# Side-chain changes in a minibinder against a Rhizobium pisi metallo-endopeptidase

The site on this ImmA/IrrE family metallo-endopeptidase from Rhizobium pisi is largely helical and mixes aliphatic and aromatic side chains with several arginines. A binder, here of 70 residues, must displace water from the nonpolar groups without burying unpaired charges.

Target sequence: MGDTLPNFSDLFIGYEARIRAAFDRTVAASSVNLPPKLEFTEEHSSMLFKCKPSEASVTADWHGIASLWAMSQGVGRLCAAMFSARRSGQARLDFVDGSEAELGYHFIQEARAMAKPRDHRWNTYFPNPDLQSDRLIAGDVFFFRAIEWILAHEVGHIVSGHDDRAWTAQQAAMRRGKRIALQRAT

Starting binder: MSDEDKEELADLLRSIVDLLKKFDGIDDDDDVDEGDSHAHYLIFALQPLIEELEDGDPFDFLDEVFFDRR

In silico complex, binder last:
Amino acid sequence: MGDTLPNFSDLFIGYEARIRAAFDRTVAASSVNLPPKLEFTEEHSSMLFKCKPSEASVTADWHGIASLWAMSQGVGRLCAAMFSARRSGQARLDFVDGSEAELGYHFIQEARAMAKPRDHRWNTYFPNPDLQSDRLIAGDVFFFRAIEWILAHEVGHIVSGHDDRAWTAQQAAMRRGKRIALQRAT
Amino acid sequence: MSDEDKEELADLLRSIVDLLKKFDGIDDDDDVDEGDSHAHYLIFALQPLIEELEDGDPFDFLDEVFFDRR
Repeated sequence: MGDTLPNFSDLFIGYEARIRAAFDRTVAASSVNLPPKLEFTEEHSSMLFKCKPSEASVTADWHGIASLWAMSQGVGRLCAAMFSARRSGQARLDFVDGSEAELGYHFIQEARAMAKPRDHRWNTYFPNPDLQSDRLIAGDVFFFRAIEWILAHEVGHIVSGHDDRAWTAQQAAMRRGKRIALQRAT
Repeated sequence: MSDEDKEELADLLRSIVDLLKKFDGIDDDDDVDEGDSHAHYLIFALQPLIEELEDGDPFDFLDEVFFDRR
């Protein structure tokens, strides 16, 4: 199976239009003068999204998109398992083989491994993105929230022209509940 | 969605963020690098969501969040 798997772009073709729509919404919200371009690649970069401010361009790697999607599906399954356990009066999750919790945990582990440059396979533990019965809506919601956050980050680089170090500091401050305005005088 | 449901979801998401940090090797006081895994994107996306839920703010995606299959 691994020798005949389609490109990740083919596997995720049904998500491309939605990702482009998320990008368009992000650009519309950002007050840019000229709309930046969104391009897709399969170079298997260690960075899911790259920004080229001088070219007003954002590049998305399909391997990173696939990894993020699989991880988001894993998070969705863990949430579903936790809700079910709490509603049933269970004090904690049951990670038996084949359980929703075990599947969720494994999806996160395997998605993390897939993000490495040398792992190009779609894992049989992952849900099939073409099969609606395999997807959790919560997973897609988490996926697109992450996509929107990343796209806002990359468009912010284009708007500000600041280097990645300043943007990384802003990300850390947001995690701690703070905002740091990008410094234009430094 | 009720305030209790929002608090329950926020607690669950905090647990998942802690799990994702273990996979990414991020502790609570580190800056997140453009990193070796994509877990940090979810961590950053989920933190504002958790804060919104704890503050009781409206949240549009809750109508579709779990077990809704379309």

All structures and effects on binding are computed estimates, and none has been tested experimentally. Each mutant derives from the best design so far, called the parent. Residues belong to the binder unless labeled as the target's.

## H38->G

H38->G is predicted to improve binding. The starting binder cannot be placed reliably on the target, whereas the mutant brings G38, in helix 2, into light contact with target S67, L68, M71 and A115. Removing the imidazole may let the helix approach more closely. The mutant becomes the parent.

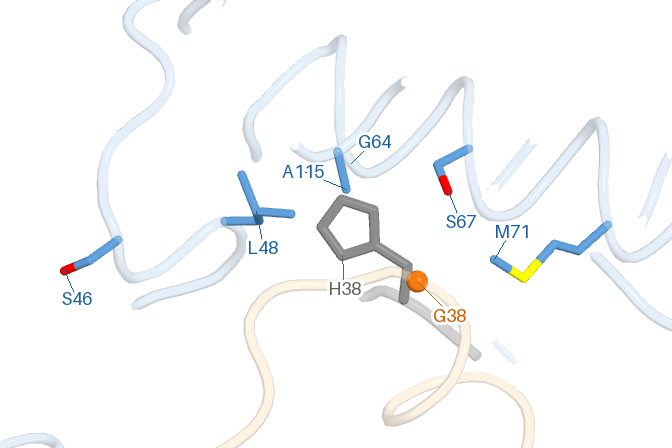
H38->G, with the old side chain in gray, the new residue in orange and target residues, including S67, M71 and A115, in blue. Dashes in these pictures mark polar contacts in a single prediction; the text follows the consensus of the predictions, so the two can differ.

## R69->G

Predicted affinity for the R69->G mutant goes down. Loop residue R69 forms a salt bridge with target E100, although it lies near the like charge of target R77. Glycine makes no lasting contact and the binder shifts, perhaps because the loop is both untethered and more flexible. R69 is kept.

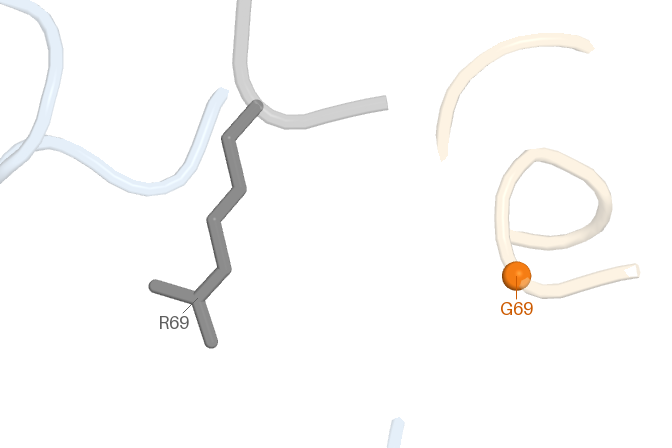
R69->G, with the parent superimposed on the mutant's pose.

## L12->V and D24->F

With L12->V and D24->F, both in helix 1, the binder is expected to bind more strongly. V12 retains leucine's contacts with target C79 and M82 and adds target R86. F24 gives up aspartate's salt bridge to target R112 but packs against target M71, I108 and R112. Elsewhere, D5 pairs with target R87. Greater nonpolar burial may explain the gain, though neither change is tested alone. Both are carried forward.

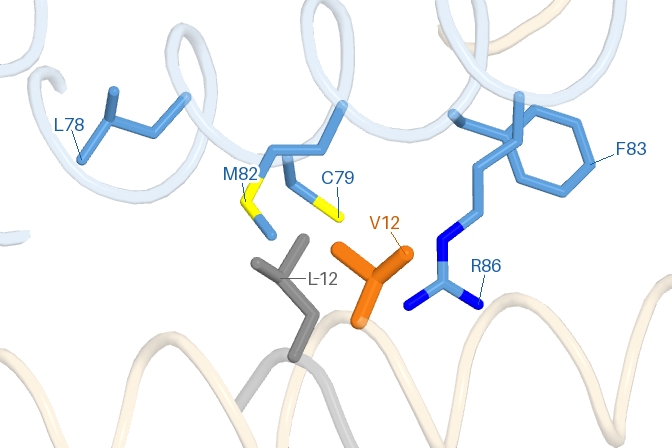
L12->V beside target C79, M82, F83 and R86.

## R70->E

R70->E probably makes no difference to binding, according to the models. Neither residue holds a steady target contact at this C-terminal position, which may be why charge reversal is tolerated. The parent is unchanged.

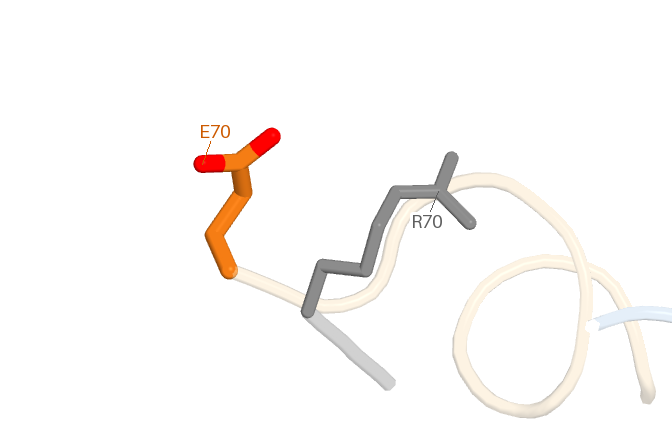
R70->E, with the parent overlaid on the mutant's pose.

## F61->Y

Predicted affinity falls with F61->Y. In the loop, F61 rests against target V141, which tyrosine only grazes, and the salt bridge from R69 to target E100 is lost. The added hydroxyl may be poorly suited to this nonpolar contact. F61 stays.

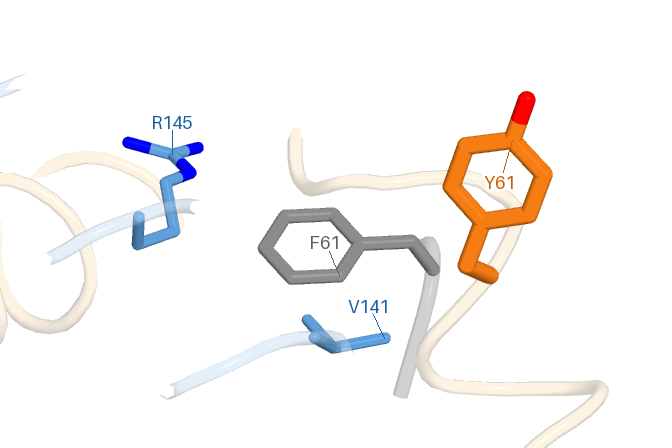
F61->Y near target V141 and R145.

## V32->K

A binder carrying V32->K is expected to bind less strongly. Both residues at this loop position lie against target W149 and H153, and D33 even moves away from the like charge of target E154, so the contacts do not explain the loss. The change is dropped.

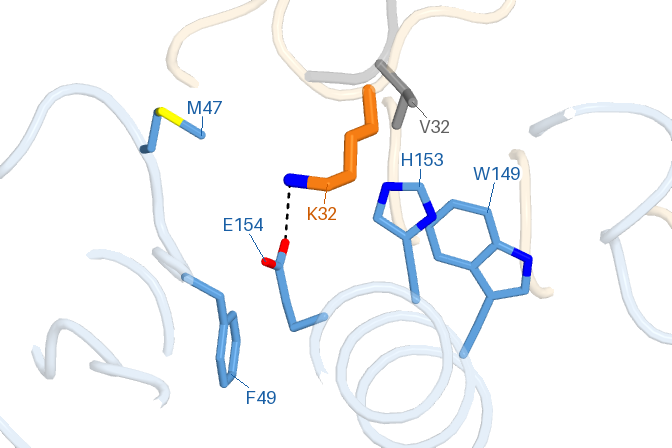
V32->K among target M47, F49, W149, H153 and E154.

## F67->M

F67->M is predicted to leave binding about the same. Loop residue F67 meets target C79 and F83, whereas methionine finds no steady partner, and R69 loses its salt bridge to target E100. However, L9 and F66 now reach target F83 and may compensate. The parent keeps F67.

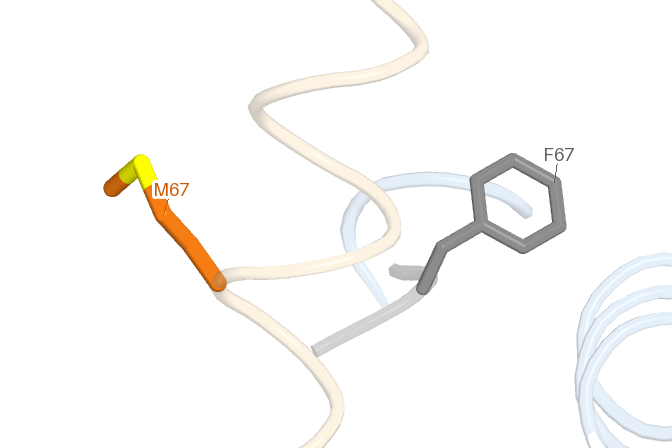
F67->M, with the parent superimposed on the mutant's pose.

## I16->R and L42->R

Predicted affinity for the mutant with I16->R and L42->R drops sharply. In the parent, I16 of helix 1 contacts target V75, L78, C79 and M82, while L42 of helix 2 contacts target M71, V75 and F142. The mutant has no reliable binding pose. Placing charges on this hydrophobic surface is the likely cause, although the two effects cannot be separated. Neither change is kept.

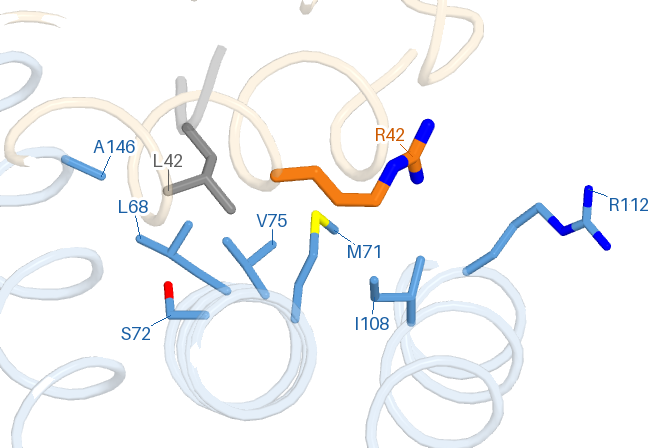
L42->R, with the mutant laid onto the parent's pose, near target L68, M71, S72 and V75.

## D36->Y

With D36->Y, the binder is expected to hold the target more tightly. This loop residue exchanges a contact with target S46 for one with target W149, and the pose shifts. V32 leaves that tryptophan, while D33 loses both a hydrogen bond to target H153 and its proximity to target E154. Aromatic packing and reduced repulsion may both contribute. This mutant becomes the parent.

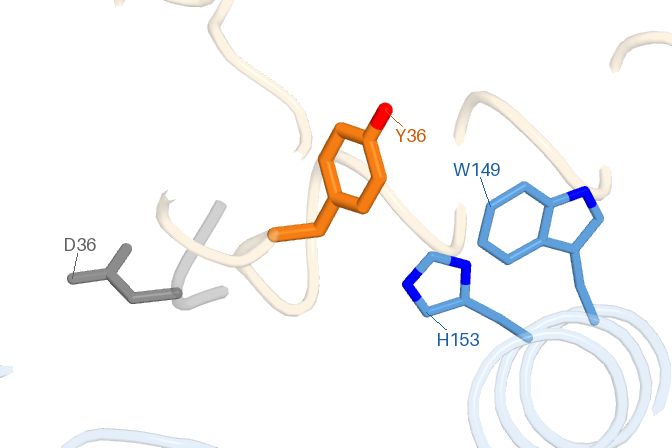
D36->Y beside target W149 and H153, with the previous parent overlaid on the new pose.

## D27->S and F66->Q

Together, D27->S and F66->Q are predicted to impair binding. Loop position 27 has no steady target contact in either form. F66, also in a loop, covers target A138, V141 and F142 and forms a main-chain hydrogen bond with target A138. Glutamine merely brushes target L136, I137 and A138, and the binder moves. Losing the ring is a plausible cause, but is not tested alone. Both changes are discarded.

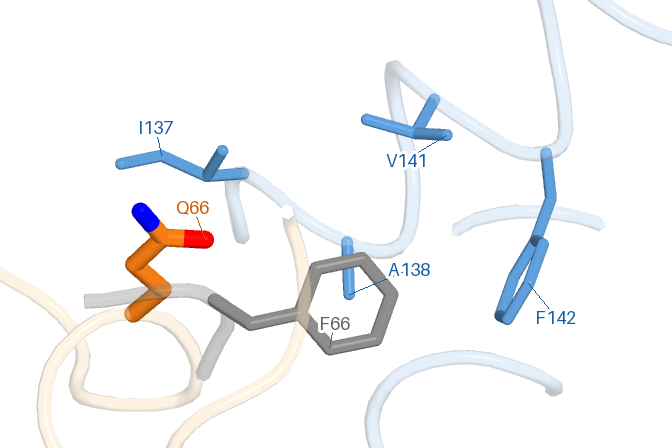
F66->Q near target I137, A138, V141 and F142.

## L9->F

Computed affinity for the L9->F mutant falls steeply. L9, in helix 1, lies against target F83, whereas phenylalanine only skims target C79 and F142. D5 also loses target F83, and E8 loses its salt bridge to target R86, suggesting that the bulkier ring unseats this end of the helix. L9 is retained.

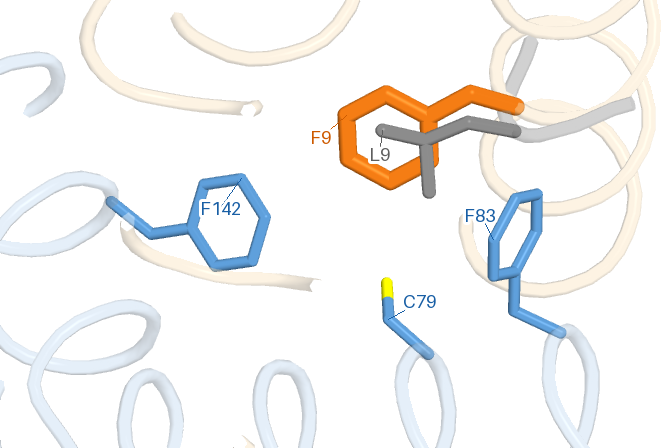
L9->F with target C79, F83 and F142.

## F23->V and P48->S

A binder with F23->V and P48->S is predicted to bind more strongly. In helix 1, V23 keeps the backbone hydrogen bond to target R112 but gives up the ring's packing against target Y105, I108, Q109 and R112. In helix 2, S48 grazes target R145, as proline does, and also target W149. L19 gains target Y105, Y41 gains target H153, and L46 gains target V75. Less bulk at 23, or a restored backbone NH at 48, may help the helices settle. Both changes are carried forward.

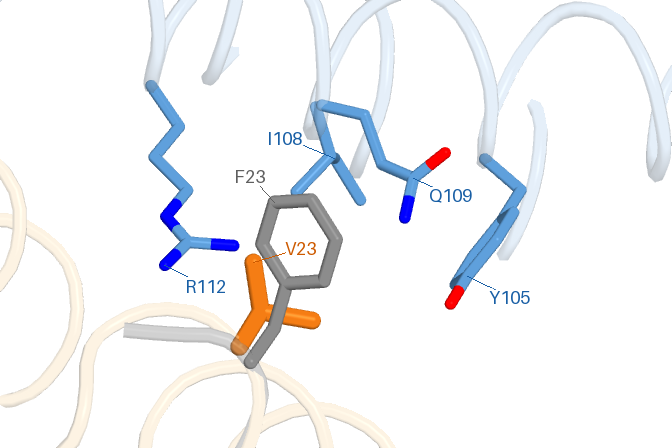
F23->V beside target Y105, I108, Q109 and R112.

## K22->E and G35->K

K22->E with G35->K probably weakens binding, judging from the models. Neither position 22 in helix 1 nor position 35 in the loop steadily touches the target, before or after. Yet the pose shifts, E8 loses target F83 and R86, and F66 loses its hydrogen bond to target A138. The effect appears indirect and cannot be assigned to either change. The parent stands.

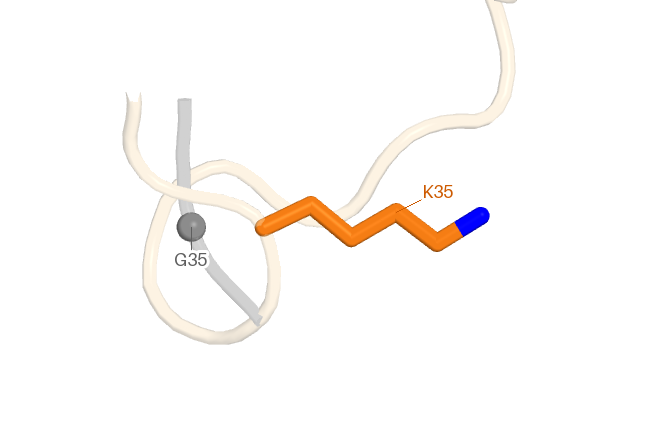
G35->K, with no target residue near enough to be drawn.

## L9->F in the parent carrying V23 and S48

Predicted affinity goes down with L9->F in this background too. The ring packs against target C79 in place of target F83, and the binder shifts. E8 switches its salt bridge from target R86 to target R87, and F66 loses its hydrogen bond to target A138. Leucine seems the better fit in both backgrounds and is kept.

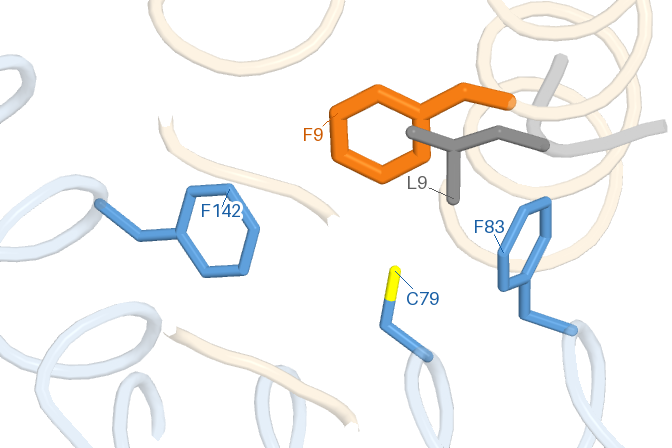
L9->F in this background, near target C79, F83 and F142.

## G38->A

With G38->A, the binder is expected to bind about as strongly as before. Glycine lightly touches target L48 and L68, and alanine packs against target L68, while E8 loses its salt bridge to target R86. Helix 2 apparently has room for a methyl group here, without net benefit. G38 remains.

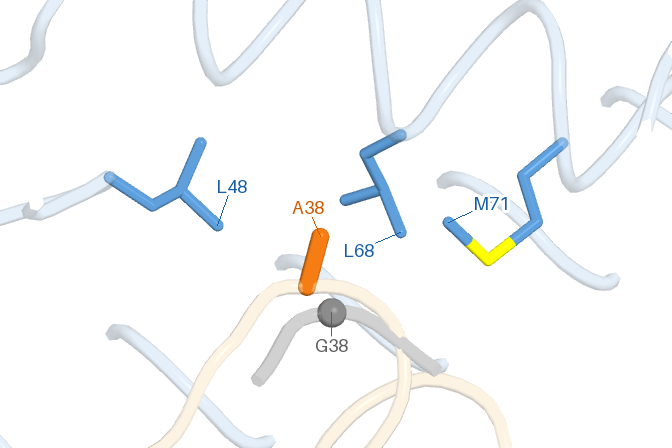
G38->A beside target L48, L68 and M71.

## H38->G, L12->V, D24->F, D36->Y, F23->V and P48->S combined

The best design carries these six changes. It has a confidently modeled interface and is predicted to bind far better than the starting binder.

Final binder: MSDEDKEELADVLRSIVDLLKKVFGIDDDDDVDEGYSGAHYLIFALQSLIEELEDGDPFDFLDEVFFDRR

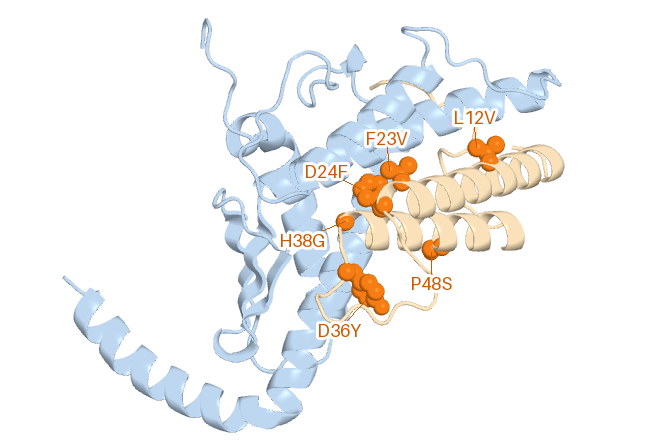
The final complex, with the target in pale blue, the binder in pale orange and side chains that differ from the start as orange spheres.

The predictions favor an aliphatic face across both helices. L9, V12, L13, I16 and L20, together with L42, L46 and L49, cover target M71, V75, C79, M82, F83 and F142. Aromatic residues extend this face: F24 meets target M71 and I108, while Y36, Y41 and F44 gather around target W149 and H153. In the C-terminal loop, F61 and F66 cover target V141, and F67 lies on target C79 and F83, although methionine is tolerated at 67.

Around this core, the models favor complementary charges. D5 pairs with target R87, E8 and D11 with target R86, E52 with target R145, and R69 with target E100. Main-chain hydrogen bonds from F66, D68 and R70 further secure the tail. Position 38 suits glycine or alanine, while V12 with F24, and V23 with S48, are supported only as pairs.

The predictions disfavor arginines at 16 and 42 together, phenylalanine at 9, lysine at 32, tyrosine at 61 and glycine at 69. They also argue against S27 with Q66, and against E22 with K35, even though the latter pair makes no steady contact with the target.